Replacements in a minibinder designed against a peptidase S24/S26A/S26B/S26C domain-containing protein

The target is a peptidase S24/S26A/S26B/S26C domain-containing protein from Alphaproteobacteria.

Target sequence: MSVSPFPSRSWAFEFCCGFPSPADDWIEDAIDVSRLVVTNPAATFLWRASGDCMTPTILDGDYLVCDRSLAPVSGEVVVAVVDGEPTVKRLTYVAGRPALSHDNPRALPFTPDPQSEISIWGVVAWSLRAHRPNR

Starting binder sequence: HIEVDDEKAEKVYRVSQRVLRGEGPAKYSEPETLLGFALANLYASAFLKAKEEDKEFLKEQIRNILEMFPLVAEAVKNN

Structure prediction before any mutation:
Amino acid sequence: MSVSPFPSRSWAFEFCCGFPSPADDWIEDAIDVSRLVVTNPAATFLWRASGDCMTPTILDGDYLVCDRSLAPVSGEVVVAVVDGEPTVKRLTYVAGRPALSHDNPRALPFTPDPQSEISIWGVVAWSLRAHRPNR
Amino acid sequence: HIEVDDEKAEKVYRVSQRVLRGEGPAKYSEPETLLGFALANLYASAFLKAKEEDKEFLKEQIRNILEMFPLVAEAVKNN
Repeated sequence: MSVSPFPSRSWAFEFCCGFPSPADDWIEDAIDVSRLVVTNPAATFLWRASGDCMTPTILDGDYLVCDRSLAPVSGEVVVAVVDGEPTVKRLTYVAGRPALSHDNPRALPFTPDPQSEISIWGVVAWSLRAHRPNR
Repeated sequence: HIEVDDEKAEKVYRVSQRVLRGEGPAKYSEPETLLGFALANLYASAFLKAKEEDKEFLKEQIRNILEMFPLVAEAVKNN
């Protein structure tokens, strides 16, 4: 019966928000959204997006799920660190070389100083947007 | 300025679990706030099961969630 306490998947279903039903085993059938978007908590960091450089893909106030255990793939959204400052960019590979860009066509092109220190910090696996935010 | 030690991380687990079961005032049931409680519960559960080497990172993520979701922090403080 028992799986290892650390790598058990069976416990994920105990934390779902279910539908009201007194005869239903809703916890086992319910989807736990937090476990869908955070698959590796030891390597996953939550950001709150600010600004418009990734509009319309990511809007100001969106929650970003950034997983540092994922290897970046061309076309993915990443958190990059530019001179020590985290920022969100689109990663592409052109002839095997990485390039970073904004998704917002109205933003100025990303043209970093050639001496800037730039690293890819993690992959943005999800963005979550509340259409009815808390008041 | 929120700090999260081992004792508080365990409290986050207990409080978030009770709220996700439906306990607490109606404001905790708003969808964005429930996301905060679900994330807090997930990271606190991970903390309780974690290797020692991961515990400091997980406590930092719990702290981040409490800052990001003030009503989760309120619930933990008041219980």

All structures and effects on binding described here are computed estimates and have not been tested by experiment.

(1) S45E, in helix 2 of the starting binder, is predicted to stabilize the complex. The serine only grazes target R35, whereas the longer, negatively charged glutamate forms a salt bridge with it, which probably explains the gain. This mutant becomes the running best.

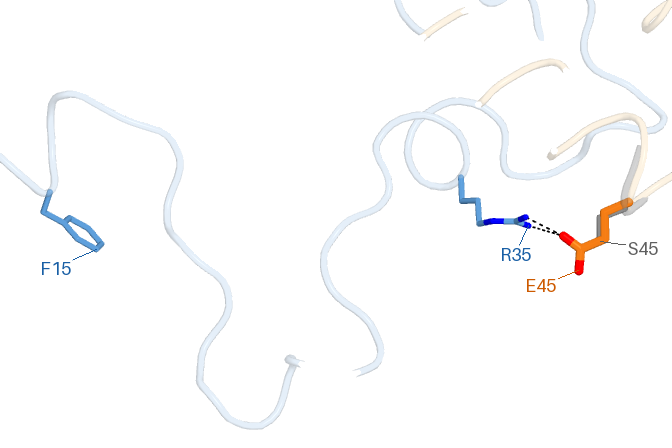
S45E near target F15 and R35, with the old side chain gray, the new one orange and target residues blue. Only one of the repeated predictions is pictured each time, with dashes for its possible hydrogen bonds; the text counts only contacts that most of the models share.

(2) With L39F in helix 2, the modelled interaction gets stronger. The leucine rests against target L46; the phenylalanine keeps that contact and extends to S34, V37, V38 and L128, apparently filling a largely hydrophobic site more completely. Binder N41 and the backbone of A38 gain hydrogen bonds to target R35 and S34, respectively, while binder Y43 loses touch with target V38. L39F is carried forward.

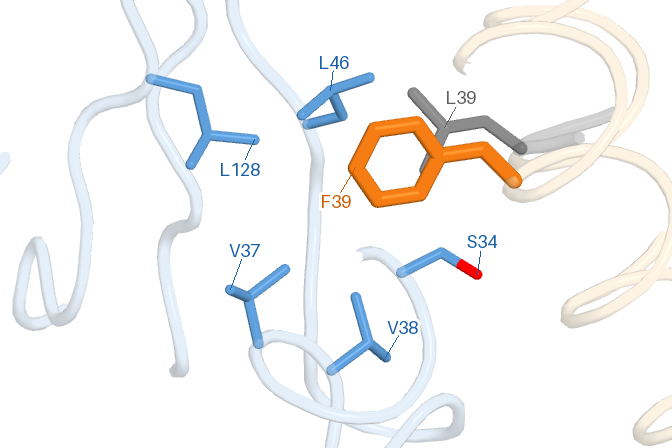
L39F among target S34, V37, V38, L46 and L128.

(3) L35F/L42Q, both in helix 2, is predicted to destabilize the complex greatly. F35 meets the same target residues as the leucine: V33, Y63 and L128. Q42 makes hydrogen bonds to target S34 and the backbone of R35 and V38 but gives up P41, and binder N41 loses its bond to R35. The new polar bonds may not repay the loss of a hydrophobic leucine, although neither replacement can be blamed individually.

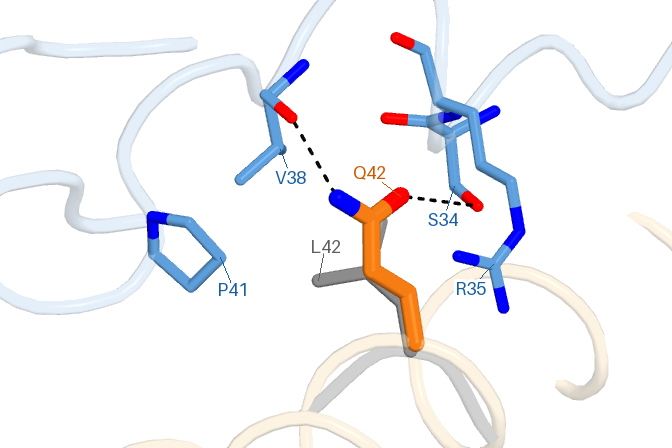
L42Q with target S34, R35, V38 and P41.

(4) L35Y weakens the modelled interaction. The leucine's contacts with target V33, Y63 and L128 disappear, the tyrosine finds no lasting partner, and the backbone bond from binder A38 to target S34 is lost. A bulky ring with a polar tip seems to fit this site poorly, so L35 stays.

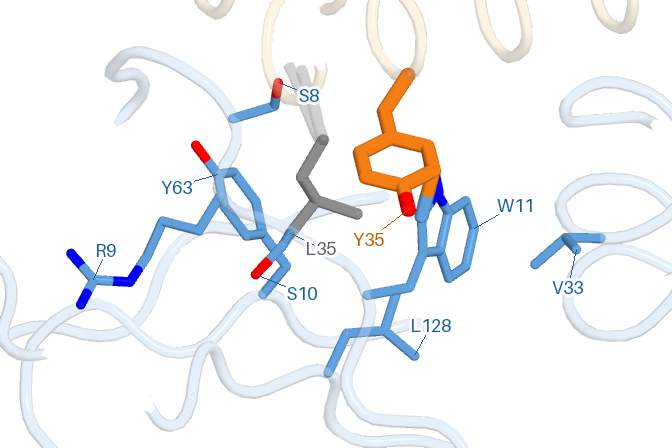
L35Y beside target S8 to W11, V33, Y63 and L128.

(5) F39Q is predicted to destabilize the complex severely. The mutant cannot be placed reliably on the target, so its contacts are uncertain. A polar amide is presumably a poor substitute for the ring that lies among target V37, V38, L46 and L128.

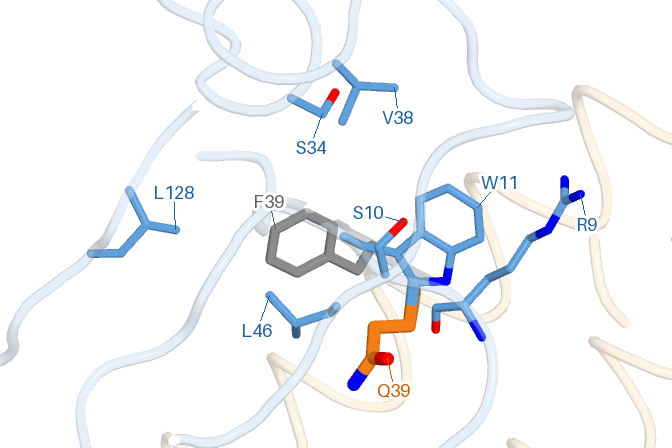
F39Q with target R9 to W11, S34, V38, L46 and L128.

(6) For E32S/F57L, in helices 2 and 3, the modelled interaction is weaker than that of the running best. The short serine has a hydrogen bond to target N134 but lacks the glutamate's salt bridge to R48 and its contacts with Y63 and P133; binder T33 also loses its bond to N134. L57 only brushes target A42, whereas the phenylalanine covers A42 and A43. Binder Q61 gains bonds to the backbone of target P41 and T44, and binder F69 reaches target L46, but these evidently do not compensate. Either replacement could be responsible.

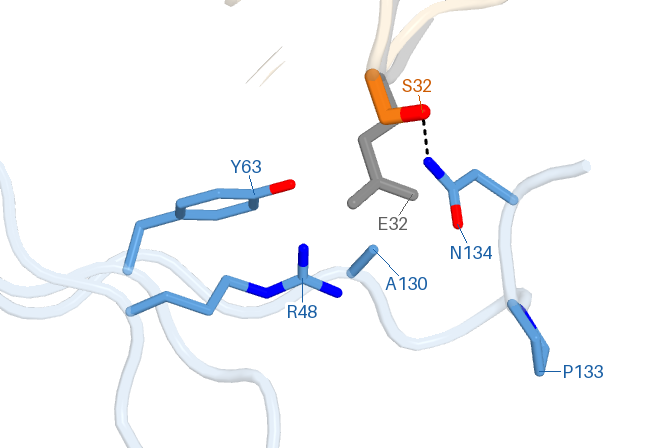
E32S near target R48, Y63, A130, P133 and N134.

(7) E30Y, in the loop before helix 2, leaves the predicted stability essentially unchanged. The tyrosine lies against target N134, which the glutamate hardly reaches, and binder N64 picks up target F45. These added contacts seem to be worth little, and E30 is retained.

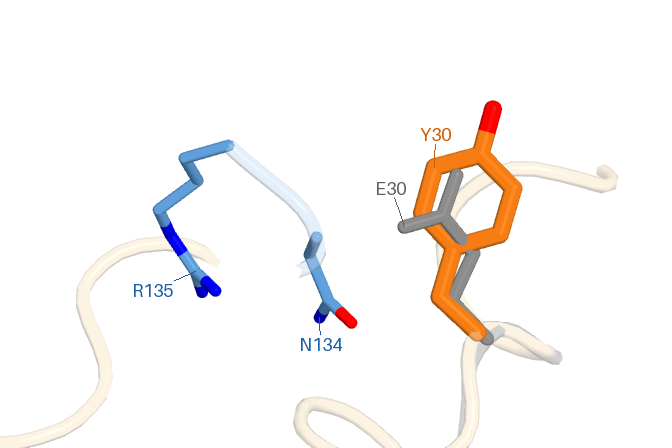
E30Y next to target N134 and R135.

(8) L20W/F57M makes no appreciable difference to the modelled interaction. In helix 1, W20 reaches target D32, where the leucine has no regular contact. M57 trades target A42 and A43 for F45, and binder Q61 and F69 gain the same contacts as in mutant 6. Gains and losses may cancel, so the pair does not show that either replacement is neutral alone. Neither is kept.

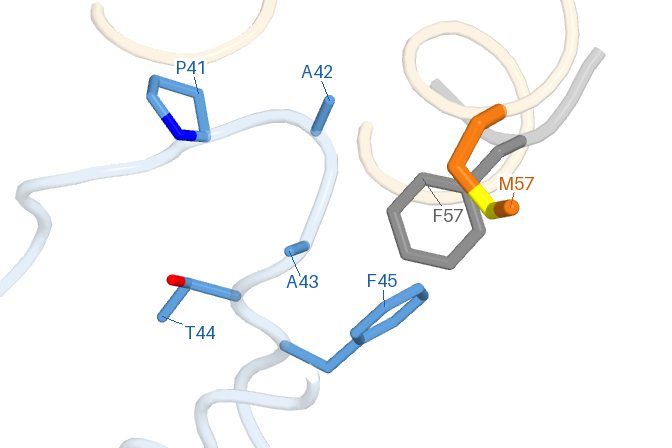
F57M along target residues P41 to F45.

(9) F57A is predicted to destabilize the complex. Alanine is too short to maintain the contacts with target A42 and A43. The new contacts of binder Q61 and F69 appear again, yet the net loss suggests that the phenylalanine's nonpolar bulk matters more.

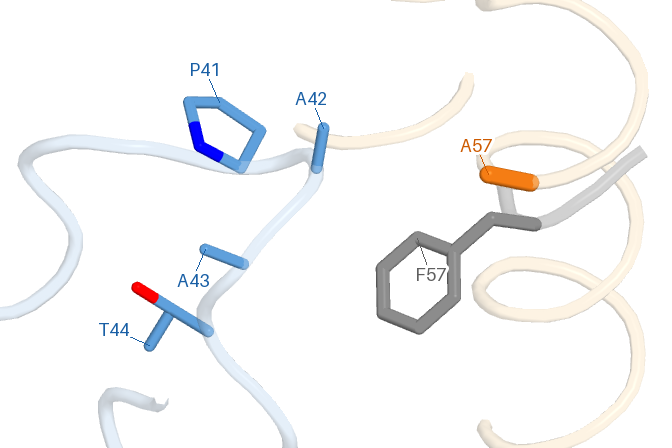
F57A opposite target P41, A42, A43 and T44.

(10) The modelled interaction stays about the same with I65M in helix 3. Both side chains are hydrophobic and both touch target L46, consistent with some tolerance of shape here. The running best keeps I65.

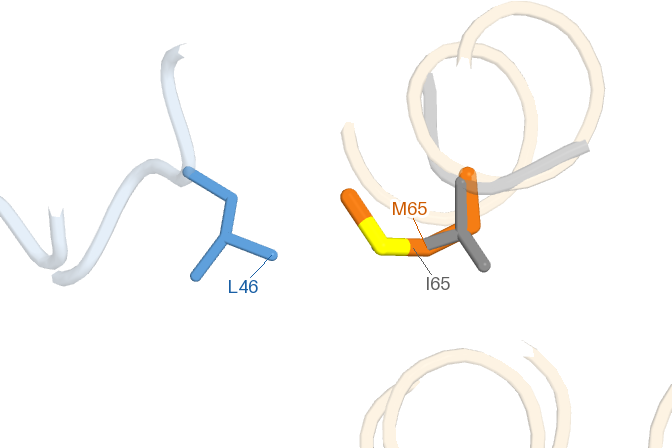
I65M beside target L46.

(11) R21E/E32Q has little effect on the predicted stability. Position 21, in helix 1, stays clear of the target with either charge. Q32 retains the hydrogen bond to target Y63 and touches A130, but loses R48, P133 and N134. Binder T33 also releases N134, while binder N64 gains target F45. The salt bridge to R48 thus appears dispensable, at least in this pair, which is not carried forward.

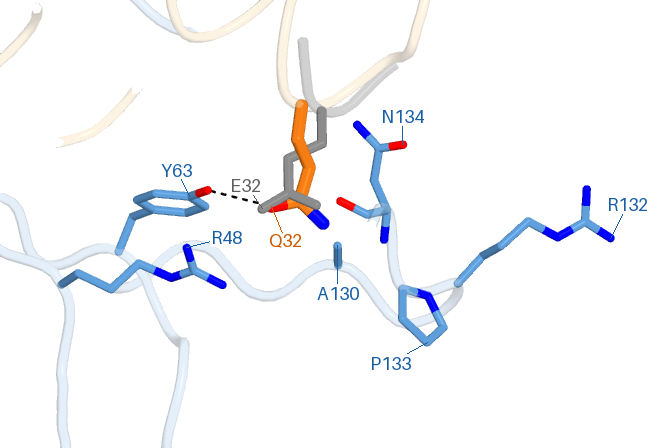
E32Q among target R48, Y63, A130 and R132 to N134.

(12) Q61S/N64S, both in helix 3, is predicted to stabilize the complex. S61 keeps the glutamine's contact with target F45, and S64 exchanges a hydrogen bond to the backbone of target L46 for contact with F45. Binder F57 and E60 now also reach F45, and binder Y43 regains target V38. The smaller side chains plausibly let the helix settle around the F45 ring, although their separate contributions are unknown. This mutant is the new running best.

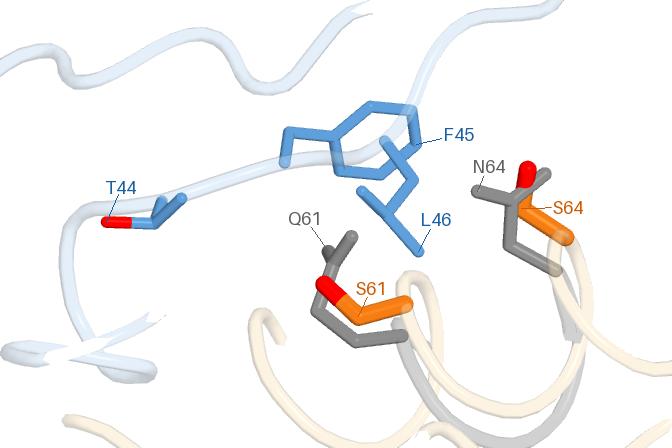
Q61S/N64S with target T44, F45 and L46.

(13) With E30K/F57L, the modelled interaction gets much weaker. K30 makes fuller contact with target N134, but L57 retains only F45 from the stretch A42 to F45 that the phenylalanine now covers. Binder E32, Y43 and E60 lose target P133, V38 and F45, respectively, while binder F69 gains target L46. Reduced coverage at position 57 is a likely cause, though the charge reversal at position 30 may contribute.

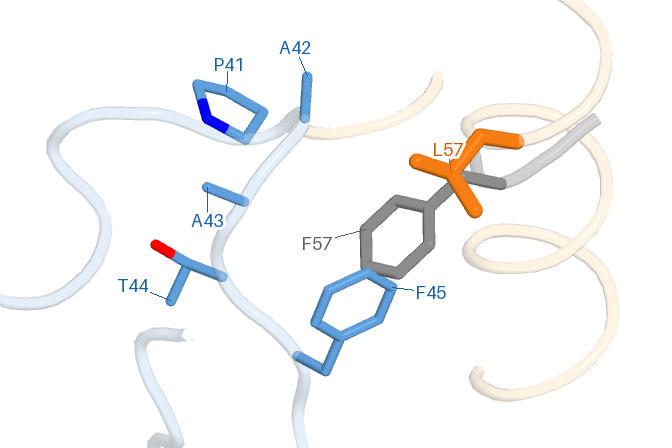
F57L along target residues P41 to F45.

(14) E30Q is predicted neither to stabilize nor to destabilize the complex noticeably. Like the tyrosine of mutant 7, the glutamine rests against target N134 without evident benefit, and it is not adopted.

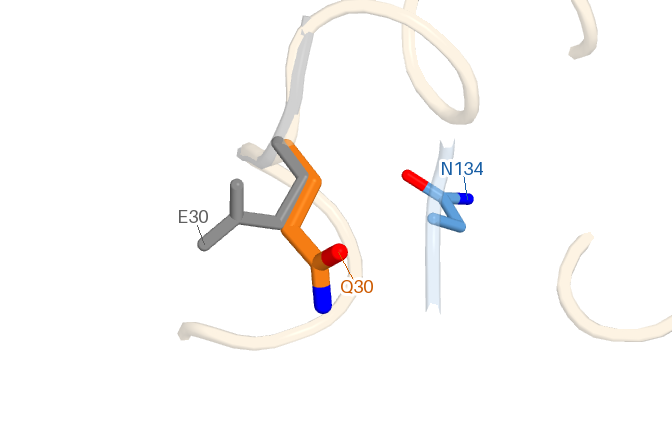
E30Q next to target N134.

(15) F57M, this time alone, is predicted to destabilize the complex sharply. The methionine touches target F45 but not A42, A43 or T44. The binder shifts on the target, and its E60, S61 and S64 all lose F45. The milder outcome of mutant 8 arose with W20, Q61 and N64 present, which suggests that the need for the ring depends on the rest of the binder and may be greater beside the serines.

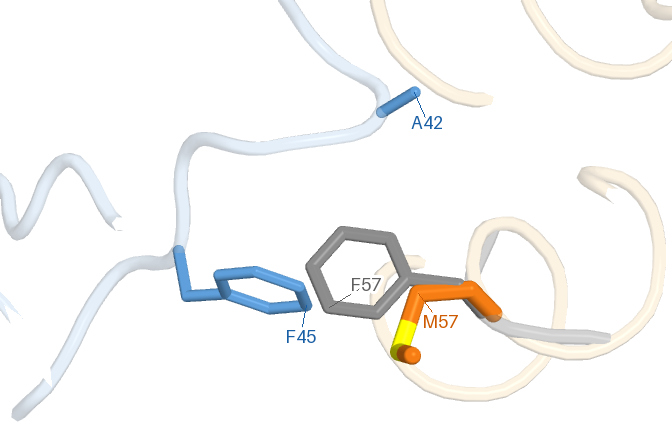
F57M near target A42 and F45, with the old binder superimposed on the new pose.

(16) N41F/P70K weakens the modelled interaction greatly. In helix 2, the asparagine's hydrogen bond to target R35 gives way to a glancing contact by the phenylalanine. Position 70, in helix 4, has no persistent target contact with either residue. The lost bond may matter, as may removing a proline from the start of a helix, but the contacts alone do not explain so large an effect.

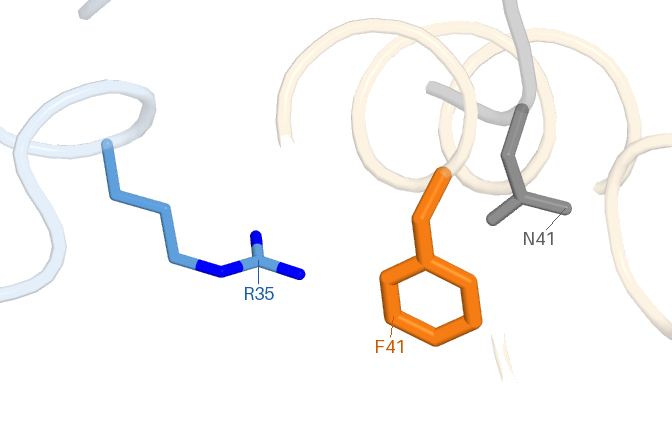
N41F beside target R35.

The best design overall is mutant 12, which carries L39F/S45E/Q61S/N64S. Its interface is modelled with confidence, and its predicted interaction is much stronger than that of the starting binder.

Final binder sequence: HIEVDDEKAEKVYRVSQRVLRGEGPAKYSEPETLLGFAFANLYAEAFLKAKEEDKEFLKESIRSILEMFPLVAEAVKNN

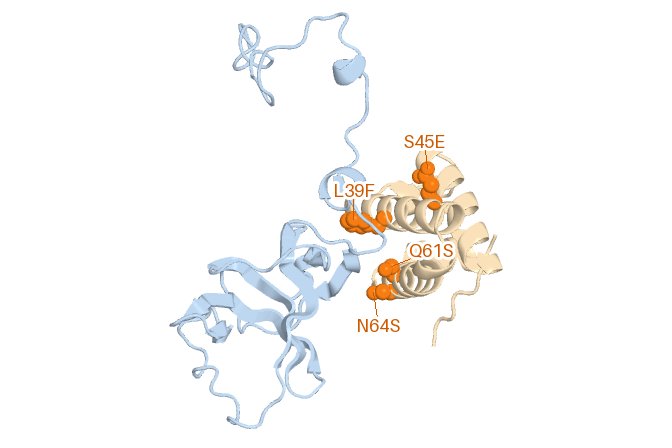
The final complex, with the target pale blue, the binder pale orange and side chains that differ from the start as orange spheres.

The predictions favor an interface carried by binder helices 2 and 3. On helix 2, position 39 does best with phenylalanine against target V37, V38, L46 and L128, and position 45 with an acidic side chain facing target R35. Leucine is preferable to tyrosine at position 35. L42 and the hydrogen-bonding N41 are worth keeping, although each is replaced only as part of a pair. On helix 3, the favored arrangement is phenylalanine at position 57, spanning target A42 to F45, with small serines at 61 and 64 against F45.

The models argue against a polar side chain at position 39, aromatic bulk at 35, and smaller or more flexible substitutes for F57, especially once the serines are in place. There appears to be more freedom at position 65, which accepts methionine, and at 32, where glutamine is tolerated alongside R21E and preserves the bond to target Y63. Extra contact between position 30 and target N134 brings no predicted gain.